The binder covers a surface where a short strand and its flanking loops lie beside helices bearing aromatic, acidic and histidine side chains. This surface belongs to a bacterial YgjP-like metallopeptidase domain-containing protein, and the binder is a 122-residue nanobody.

Target sequence: MRKSAPEWQPLEQAVTSDIFRAEVEAWARRLGVNPREIHIRPMKRKWASCSSRGRLTFSTDLLHQPAEFRREVIVHELLHLKLPNHGRLFKALLKAYLKQGS

Starting nanobody: EVQLVESGGGVVQPGGSLRLSCAASGFTSDIAYLYWYRQAAGIERELIASISSIDRARYVDSVKGRFTISRDNSENTMYLQMNSLRAEDTGLYYCARDNYDETTGSWERRYWGQGTLVTVSS

Co-folded model of the target and the binder:
């Protein structure tokens, strides 16, 4: 019953957990970071989180969100493995990587 | 406490313009992904426009070229400029926000406003 325009469909296209994990790993290589663990599991109140020990957890519902939002969440969480806060350098790197992405 | 409040809805003739606003309060970070959705009677909410944390805007084809999403971080406000309005644009318009919360170190689930009504009729 949803009447979305065709061009928006790729932005909302779901991916499998294997494809999502491959995207996370590809971005980790680009950023030069090495997450200790990558988990995909149900999360009711969050899209994603990063522990202080380098464990990344992503909501299964994130796999059904627009690709650009998924990419932003991935790059953001991985960047925290290098930079713990949202200072100017974090924001500049986030912008630079997201401009390149894809 | 976090809040999103839409305003600027109203009644307008076909071909007219409206500017919707979405004022945000209580959020501790300016890293956010922002959205406009609309809902016509009897239909699920549909995403019509988004603006990323780096100000990259996206639109569905039915509004592209007529609607412009923007934001002003100094005012904590997002806008939707709607031009060349058509009868099929009638509906409730919702803003939404995916927010990063530095205190919990996490991306929070999507926050929603209450909606503002847009009616396009002659």
């Amino acid at each position: 019953m949803r009447k979305s325009a065709p061009e928006w469909q790729p932005l909302e296209q779901a991916v499998t957990s294997d494809i999502f994990r491959a995207e996370v790993e590809a971005w980790a290589r680009r950023l030069g970071v090495n997450p200790r663990e990558i988990h995909i599991r149900p999360m009711k109140r969050k899209w994603a989180s990063c522990s202080s020990r380098g464990r990344l957890t992503f909501s299964t519902d994130l796999l059904h969100q627009p690709a650009e939002f998924r990419r932003e969440v991935i790059v953001h969480e991985l960047l925290h493995l290098k930079l713990p806060n949202h200072g100017r350098l974090f924001k500049a790197l986030l912008k630079a990587y997201l401009k390149q992405g894809s | 406490e976090v809040q999103l409040v839409e305003s600027g809805g109203g009644v307008v003739q076909p071909g007219g313009s409206l500017r919707l606003s979405c004022a945000a309060s209580g959020f501790t970070s300016d890293i956010a992904y922002l959205y406009w959705y609309r809902q016509a009677a009897g239909i699920e909410r549909e995403l019509i426009a988004s603006i990323s944390s780096i100000d990259r805007a996206r639109y569905v084809d039915s509004v592209k070229g007529r609607f412009t999403i923007s934001r002003d971080n100094s005012e904590n406000t997002m806008y939707l400029q709607m031009n060349s309005l058509r009868a099929e644009d009638t509906g409730l318009y919702y803003c939404a926000r995916d927010n990063y919360d530095e205190t919990t170190g996490s991306w929070e689930r999507r926050y929603w406003g209450q909606g503002t009504l847009v009616t396009v009729s002659s």

Residues are numbered sequentially along each chain, with no antibody numbering scheme, and CDR1, CDR2 and CDR3 are the nanobody's binding loops. Nothing here is measured: every structure and every effect on binding is a model's prediction. Each candidate is made from the working design, the best so far, and compared with it.

## Candidate 1: D98M

The binder's D98, in CDR3, hydrogen-bonds to target W47 and rests against both W47 and F69. Is the D98M variant predicted to bind the target more strongly?

Result: No, it is predicted to bind far more weakly. The complex cannot be modelled reliably, so the new contacts are unknown. Methionine may be too long here, and it gives up aspartate's hydrogen-bonding oxygens. D98 stays.

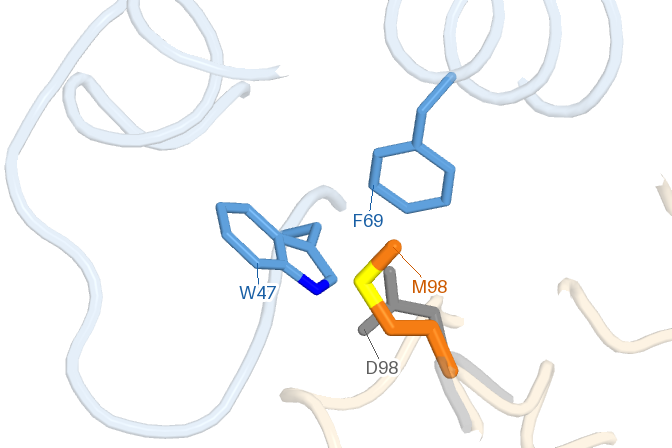
D98M beside target W47 and F69, with the old side chain gray, the new one orange and the target's residues blue. Only one of the repeated predictions is pictured each time, with dashes for its possible hydrogen bonds; the text counts only contacts that most of the models share.

## Candidate 2: I31H and R109E

In CDR1, I31 touches target H76, H86 and K91. In CDR3, R109 lies along target residues M43 to W47, hydrogen-bonds to S59 and forms a salt bridge with D61. How does I31H with R109E look for binding?

Result: Unremarkable, with predicted binding about unchanged. H31 touches only target H76, while E109 keeps a backbone hydrogen bond to target R45 but brings its negative charge near D61. The contacts do not explain why this costs so little. Neither mutation is kept.

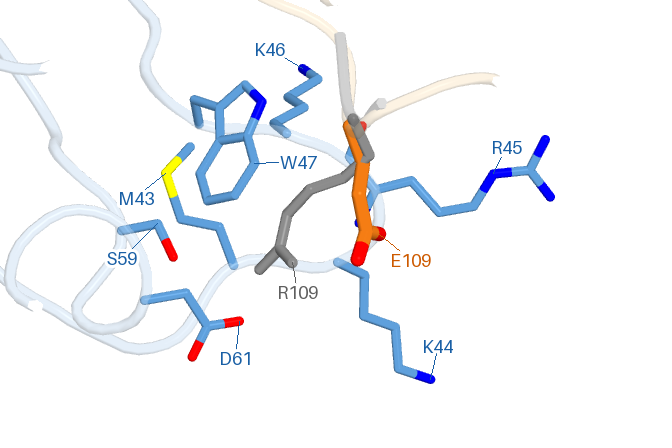
R109E with target residues M43 to W47, S59 and D61.

## Candidate 3: D98Q and R109W

The binder's D98 sits against target W47 and F69, and its R109 pairs with target D61. Does combining D98Q and R109W hurt or help binding?

Result: It hurts, according to the prediction, and no trustworthy arrangement of the complex emerges. Both mutations trade a charged side chain for a larger neutral one, and either could be responsible. Both are dropped.

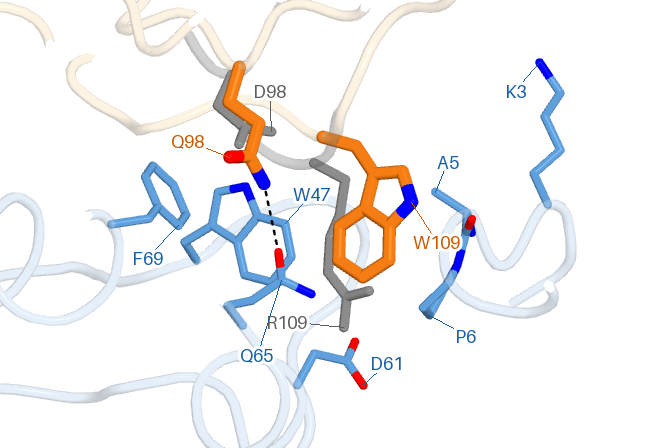
R109W and D98Q with target residues including W47, D61, Q65 and F69.

## Candidate 4: S53H and R58K

In CDR2, S53 hydrogen-bonds to target E72 through both backbone and side chain, while R58 touches target W8 and forms a salt bridge with E68. Would S53H with R58K make a stronger or a weaker binder?

Result: Weaker, the model suggests, though it leaves the binder's placement uncertain. Histidine may crowd a spot suited to serine, or lysine may lack arginine's reach. The starting nanobody remains the working design.

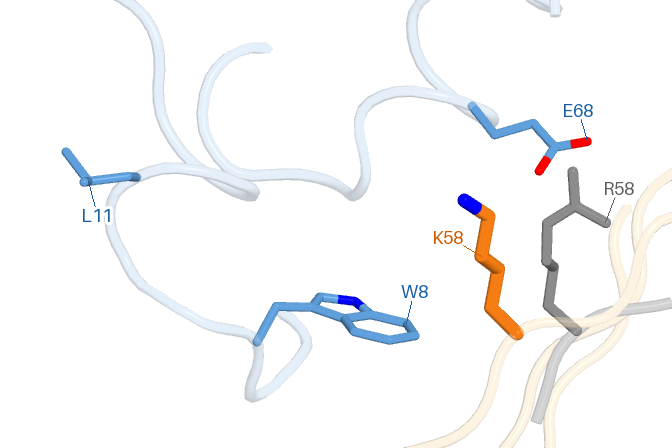
R58K with target W8, L11 and E68.

## Candidate 5: Y100N

Y100, in CDR3, lies against target histidines H76, H80 and H86, with a hydrogen bond to H80. Is the Y100N variant predicted to bind more strongly?

Result: No, it appears comparable. N100 touches and hydrogen-bonds to target H76 and H86, while binder E102 loses its own bond to H86. The new polar contacts may roughly repay the loss of the ring. Y100 is retained.

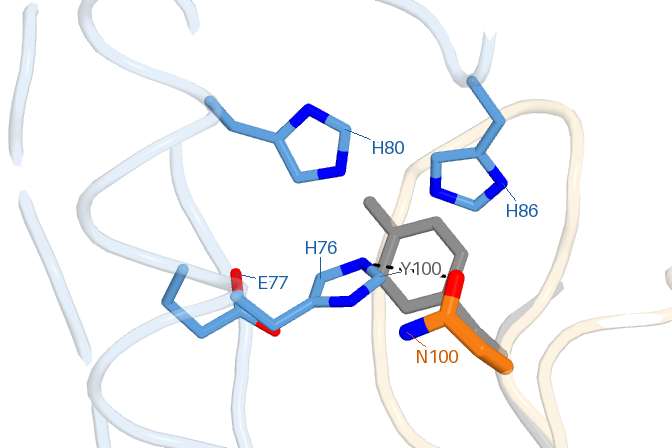
Y100N with target H76, E77, H80 and H86.

## Candidate 6: G105D

G105, in CDR3, only grazes S49 and C50 on the target's strand. How does G105D look for binding?

Result: Promising: predicted binding improves. D105 makes a backbone-to-backbone hydrogen bond with target C50 and also bonds to H80. Tying the loop to both strand and helix plausibly outweighs the packing lost between binder L47 and target W8, and between binder Y100 and target H80. G105D joins the working design.

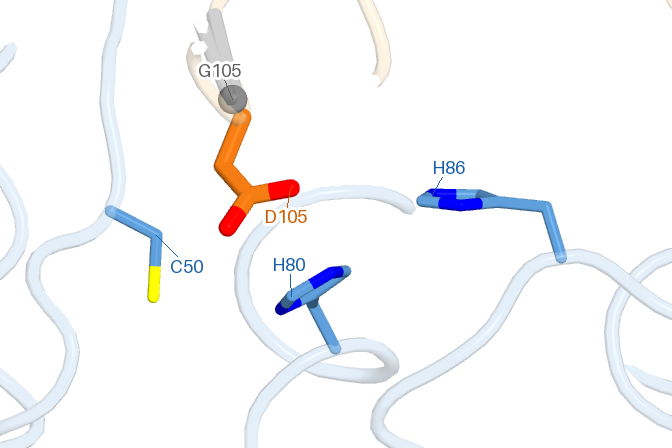
G105D with target C50, H80 and H86.

## Candidate 7: D105G and W107F

The binder's D105 bonds to target C50 and H80. Nearby in CDR3, W107 pairs its backbone with target W47 and A48 and nestles among W47, F69, E72, V73, H76 and E77. Does D105G with W107F hurt or help?

Result: It is predicted to hurt. The backbone bonds survive at both positions, but G105 lacks the bond to target H80, and F107 reaches only target W47, V73 and H76. Undoing the earlier gain probably contributes, and the smaller ring may too. Neither change is kept.

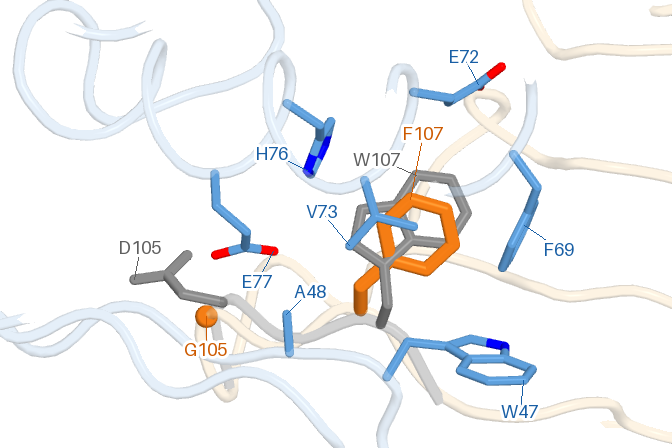
W107F and D105G with target W47, A48, F69, E72, V73, H76 and E77.

## Candidate 8: D98L

In the working design, D98 still hydrogen-bonds to target W47 and touches F69. Would the D98L variant be a stronger or a weaker binder?

Result: Much weaker, by prediction, with no dependable structure to inspect. Leucine branches like aspartate, but its side chain cannot accept a hydrogen bond. Despite its aromatic neighbours, this position seems to need something other than a greasy group. D98L is set aside.

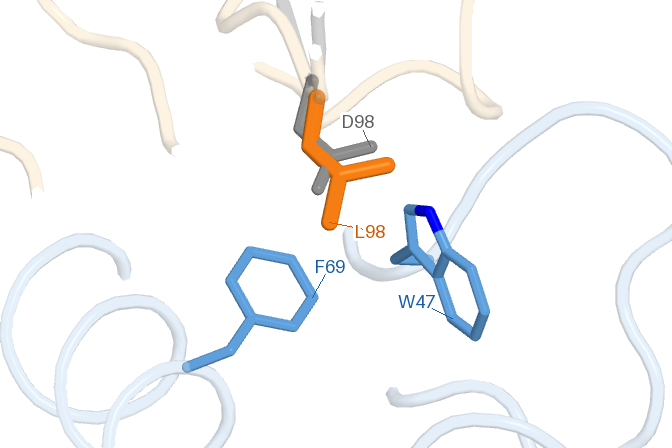
D98L with target W47 and F69.

## Candidate 9: Y33F and R109K

Y33, in CDR1, leans on target F69 and E72. The binder's R109 bonds to target M43, R45, K46, S59 and D61. Is the variant with Y33F and R109K predicted to bind more strongly?

Result: Yes, far more strongly in the model. F33 rests on target E68 and F69. K109 keeps the bonds to target M43 and R45 and the salt bridge with D61, and binder R110 gains contact with target W47. Shedding the hydroxyl may let the ring settle better, though this candidate cannot separate the two mutations. Both are carried forward.

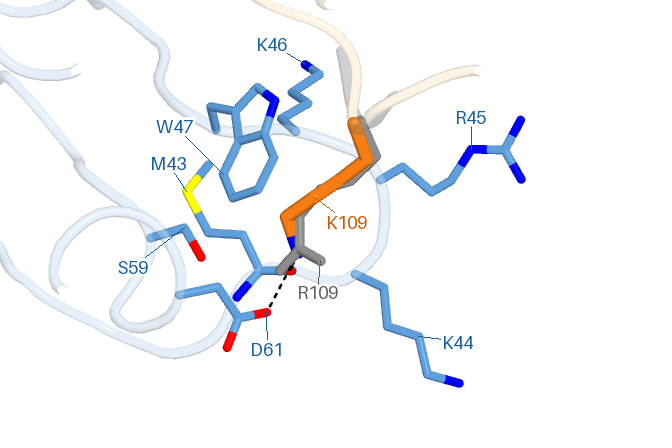
R109K with target residues M43 to W47, S59 and D61.

## Candidate 10: S52N

S52, in CDR2, is only just in reach of target E68 and E72. How does S52N look for binding?

Result: Poor; predicted binding deteriorates, even though N52 gains a hydrogen bond to target E68. The contacts do not account for this. Perhaps fitting a larger polar group here costs more than the bond returns. S52 stays.

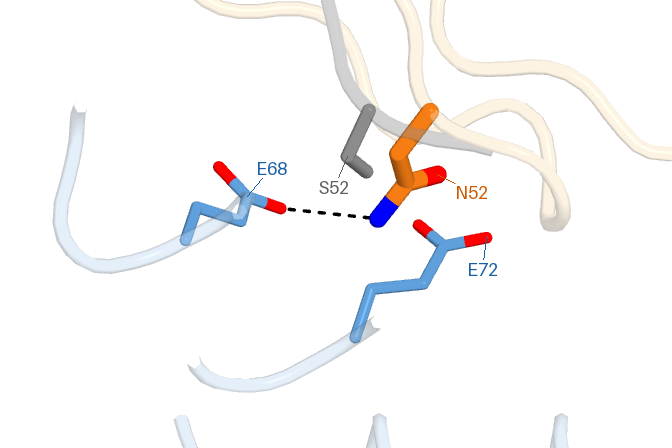
S52N with target E68 and E72.

## Candidate 11: W107R

The binder's W107 fills the space among target W47, F69, E72, V73 and H76. Does W107R hurt or help binding?

Result: It hurts predicted binding badly. R107 keeps the backbone pairing and adds a salt bridge to target E72, but no longer touches F69 or H76. Binder D98 also loses its hold on target W47. A charge pair seems a poor exchange for a broad ring in this pocket, and W107 is retained.

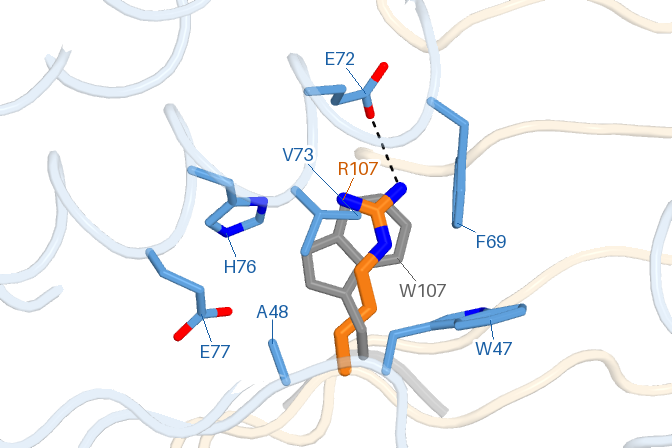
W107R with target W47, A48, F69, E72, V73, H76 and E77.

## Candidate 12: E108L and K109R

In CDR3, E108 hydrogen-bonds to target W47 through its own backbone, and K109 bonds to target M43, R45 and D61. Would E108L with K109R make a stronger or a weaker binder?

Result: Neither; it is computed to be about equivalent. L108 keeps the backbone bond, which needs no particular side chain. R109 regains bonds to target K46 and S59 without evident benefit, suggesting that lysine already does enough, unless the two mutations offset each other. The working design is unchanged.

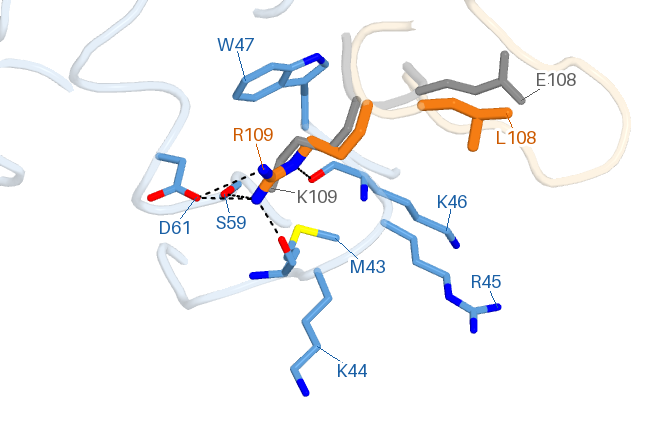
K109R and E108L with target residues M43 to W47, S59 and D61.

## Candidate 13: E102Q and S106R

Within CDR3, E102 touches target H86 and S106 touches target K46. Is the variant with E102Q and S106R predicted to bind more strongly?

Result: No, it is expected to bind more weakly. Q102 leaves target H86 and merely brushes K91, while R106 puts a positive charge beside target K46. Binder W107 also loses its backbone bond to target A48. Repulsion may disturb the strand pairing, although the lost histidine contact could matter too. Both mutations are discarded.

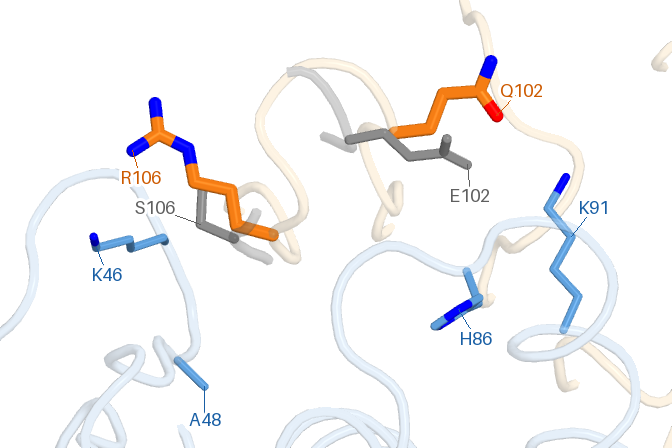
S106R and E102Q with target K46, A48, H86 and K91.

## Candidate 14: F33Y and E108L

The binder's F33 lies against target E68 and F69, and its E108 makes a backbone bond to target W47. How does F33Y with E108L look for binding?

Result: Poor, with a drop in predicted binding. Y33 returns to target F69 and E72, L108 keeps its bond, and binder R110 loses contact with target W47. Since E108L appears tolerated in candidate 12, the restored hydroxyl is the likelier cause, though it is not tested alone. F33 and E108 stay.

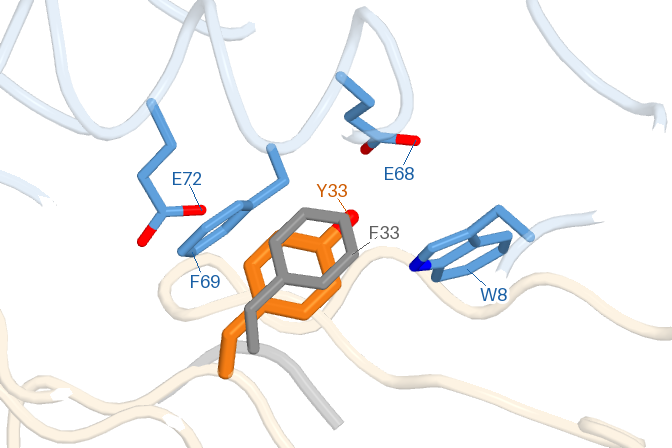
F33Y with target W8, E68, F69 and E72.

## Candidate 15: S52K and R56N

In CDR2, S52 skims target E68 and E72, while R56 now hydrogen-bonds to the backbone of target L98. Does S52K with R56N hurt or help?

Result: It hurts, the model predicts. K52 forms a salt bridge with target E72, and N56 bonds to target E68 instead of L98. Meanwhile binder D30 and I31 lose target K91, and I31 also loses H76. The new polar pairs may not repay those losses, and neither mutation is adopted.

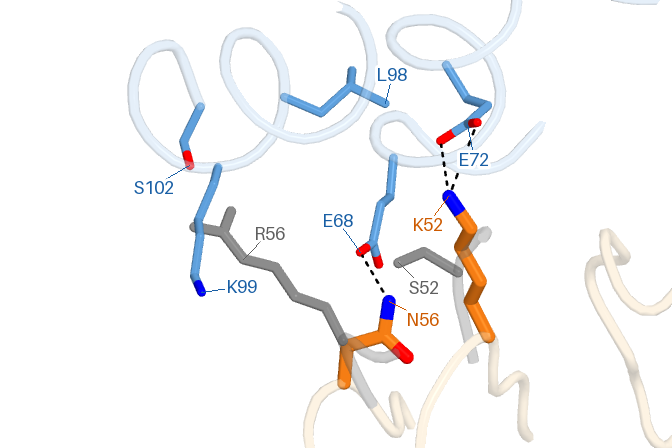
R56N and S52K with target E68, E72, L98, K99 and S102.

## Candidate 16: D98E and Y100W

The binder's D98 bonds to target W47 beside F69. Its Y100 touches target H76 and H86 and bonds to H80 and H86. Would D98E with Y100W make a stronger or a weaker binder?

Result: Far weaker, by prediction. Yet E98 keeps aspartate's contacts, and W100 touches all three target histidines, giving up just the bond to H80. So small a change in contacts does not explain the drop. Glutamate's extra length may strain the loop, but tryptophan's bulk cannot be ruled out. Both are rejected.

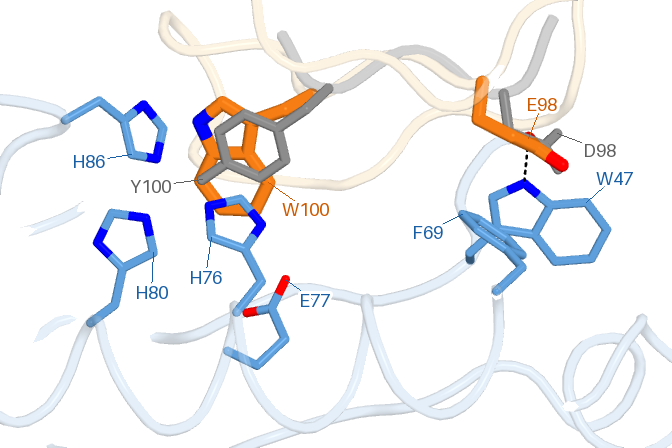
Y100W and D98E with target W47, F69, H76, E77, H80 and H86.

## Candidate 17: Y35T and R56F

Y35, in CDR1, makes only glancing contact with target P66 and F69, and binder R56 bonds to the backbone of target L98. Is the variant with Y35T and R56F predicted to bind more strongly?

Result: Yes, its modelled binding is stronger. T35 has no lasting target contact, while F56 lies on target K95, L98 and K99. Binder I54 gains target L94, although CDR1 loses its contacts with target H76 and K91. Leucine and the hydrocarbon stems of lysines plausibly suit an aromatic ring, but Y35T may contribute as well. Both enter the working design.

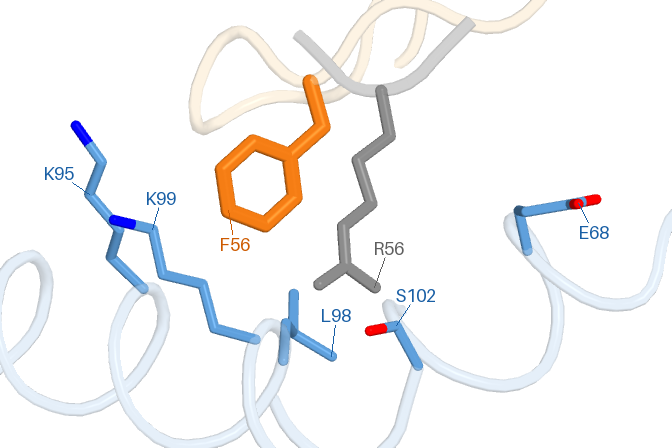
R56F with target E68, K95, L98, K99 and S102.

## Candidate 18: D98T

The binder's D98 continues to touch target W47 and F69, with its hydrogen bond to W47. How does D98T look for binding?

Result: Very poor; predicted binding falls sharply. T98 touches both rings but loses the hydrogen bond. Binder W107 also loses target F69 and E72, and binder R110 loses target W47. Aspartate probably helps position the surrounding loop, and it is retained.

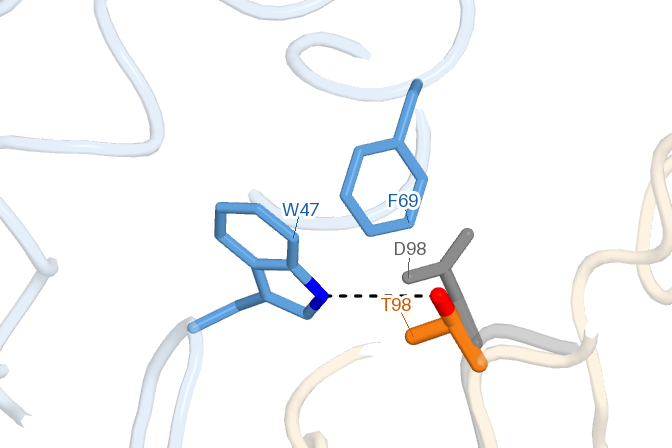
D98T with target W47 and F69.

## What the predictions favor

The best design is candidate 17, which carries Y33F, Y35T, R56F, G105D and R109K. It is predicted to bind far better than the starting nanobody, and its interface is modelled with confidence.

Final sequence: EVQLVESGGGVVQPGGSLRLSCAASGFTSDIAFLTWYRQAAGIERELIASISSIDFARYVDSVKGRFTISRDNSENTMYLQMNSLRAEDTGLYYCARDNYDETTDSWEKRYWGQGTLVTVSS

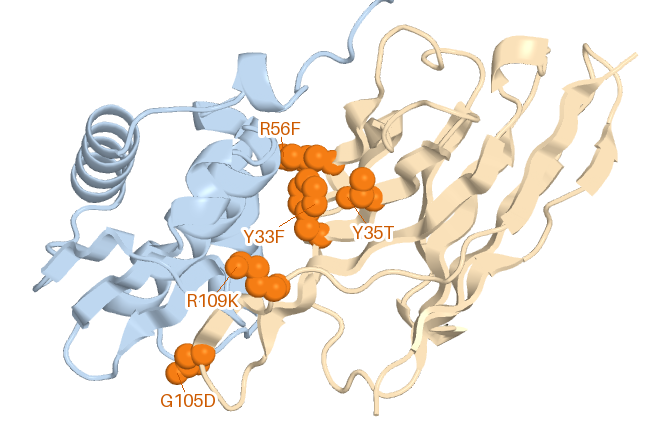
The whole final complex, with the target pale blue, the binder pale orange and the side chains that differ from the start as orange spheres.

The predictions favor a CDR3 that pairs its backbone with the target's R45 to C50 stretch and sets a broad aromatic side chain, W107, between strand and helix. Binder position 98 appears to need aspartate's short reach and its hydrogen bond to target W47, since every candidate that replaces it fares worse. Aspartate is also preferred over glycine at 105, within reach of target H80. Binder positions 100, 108 and 109 seem more forgiving, with either lysine or arginine at 109 able to pair with target D61.

Outside CDR3, the favored binder has phenylalanine at 33 against target F69, and hydrophobic I54 and F56 against the target helix around L98, though both phenylalanines arrive alongside other mutations. It keeps small serines at 52 and 53, facing target E72.

The predictions argue against replacing binder D98, trading W107 for arginine or enlarging S52. More tentatively, they discourage a smaller ring at 107, a hydroxyl on the ring at 33 and a positive charge next to target K46. An added hydrogen bond or salt bridge is no guarantee of better predicted binding here, especially when existing contacts are lost along the way.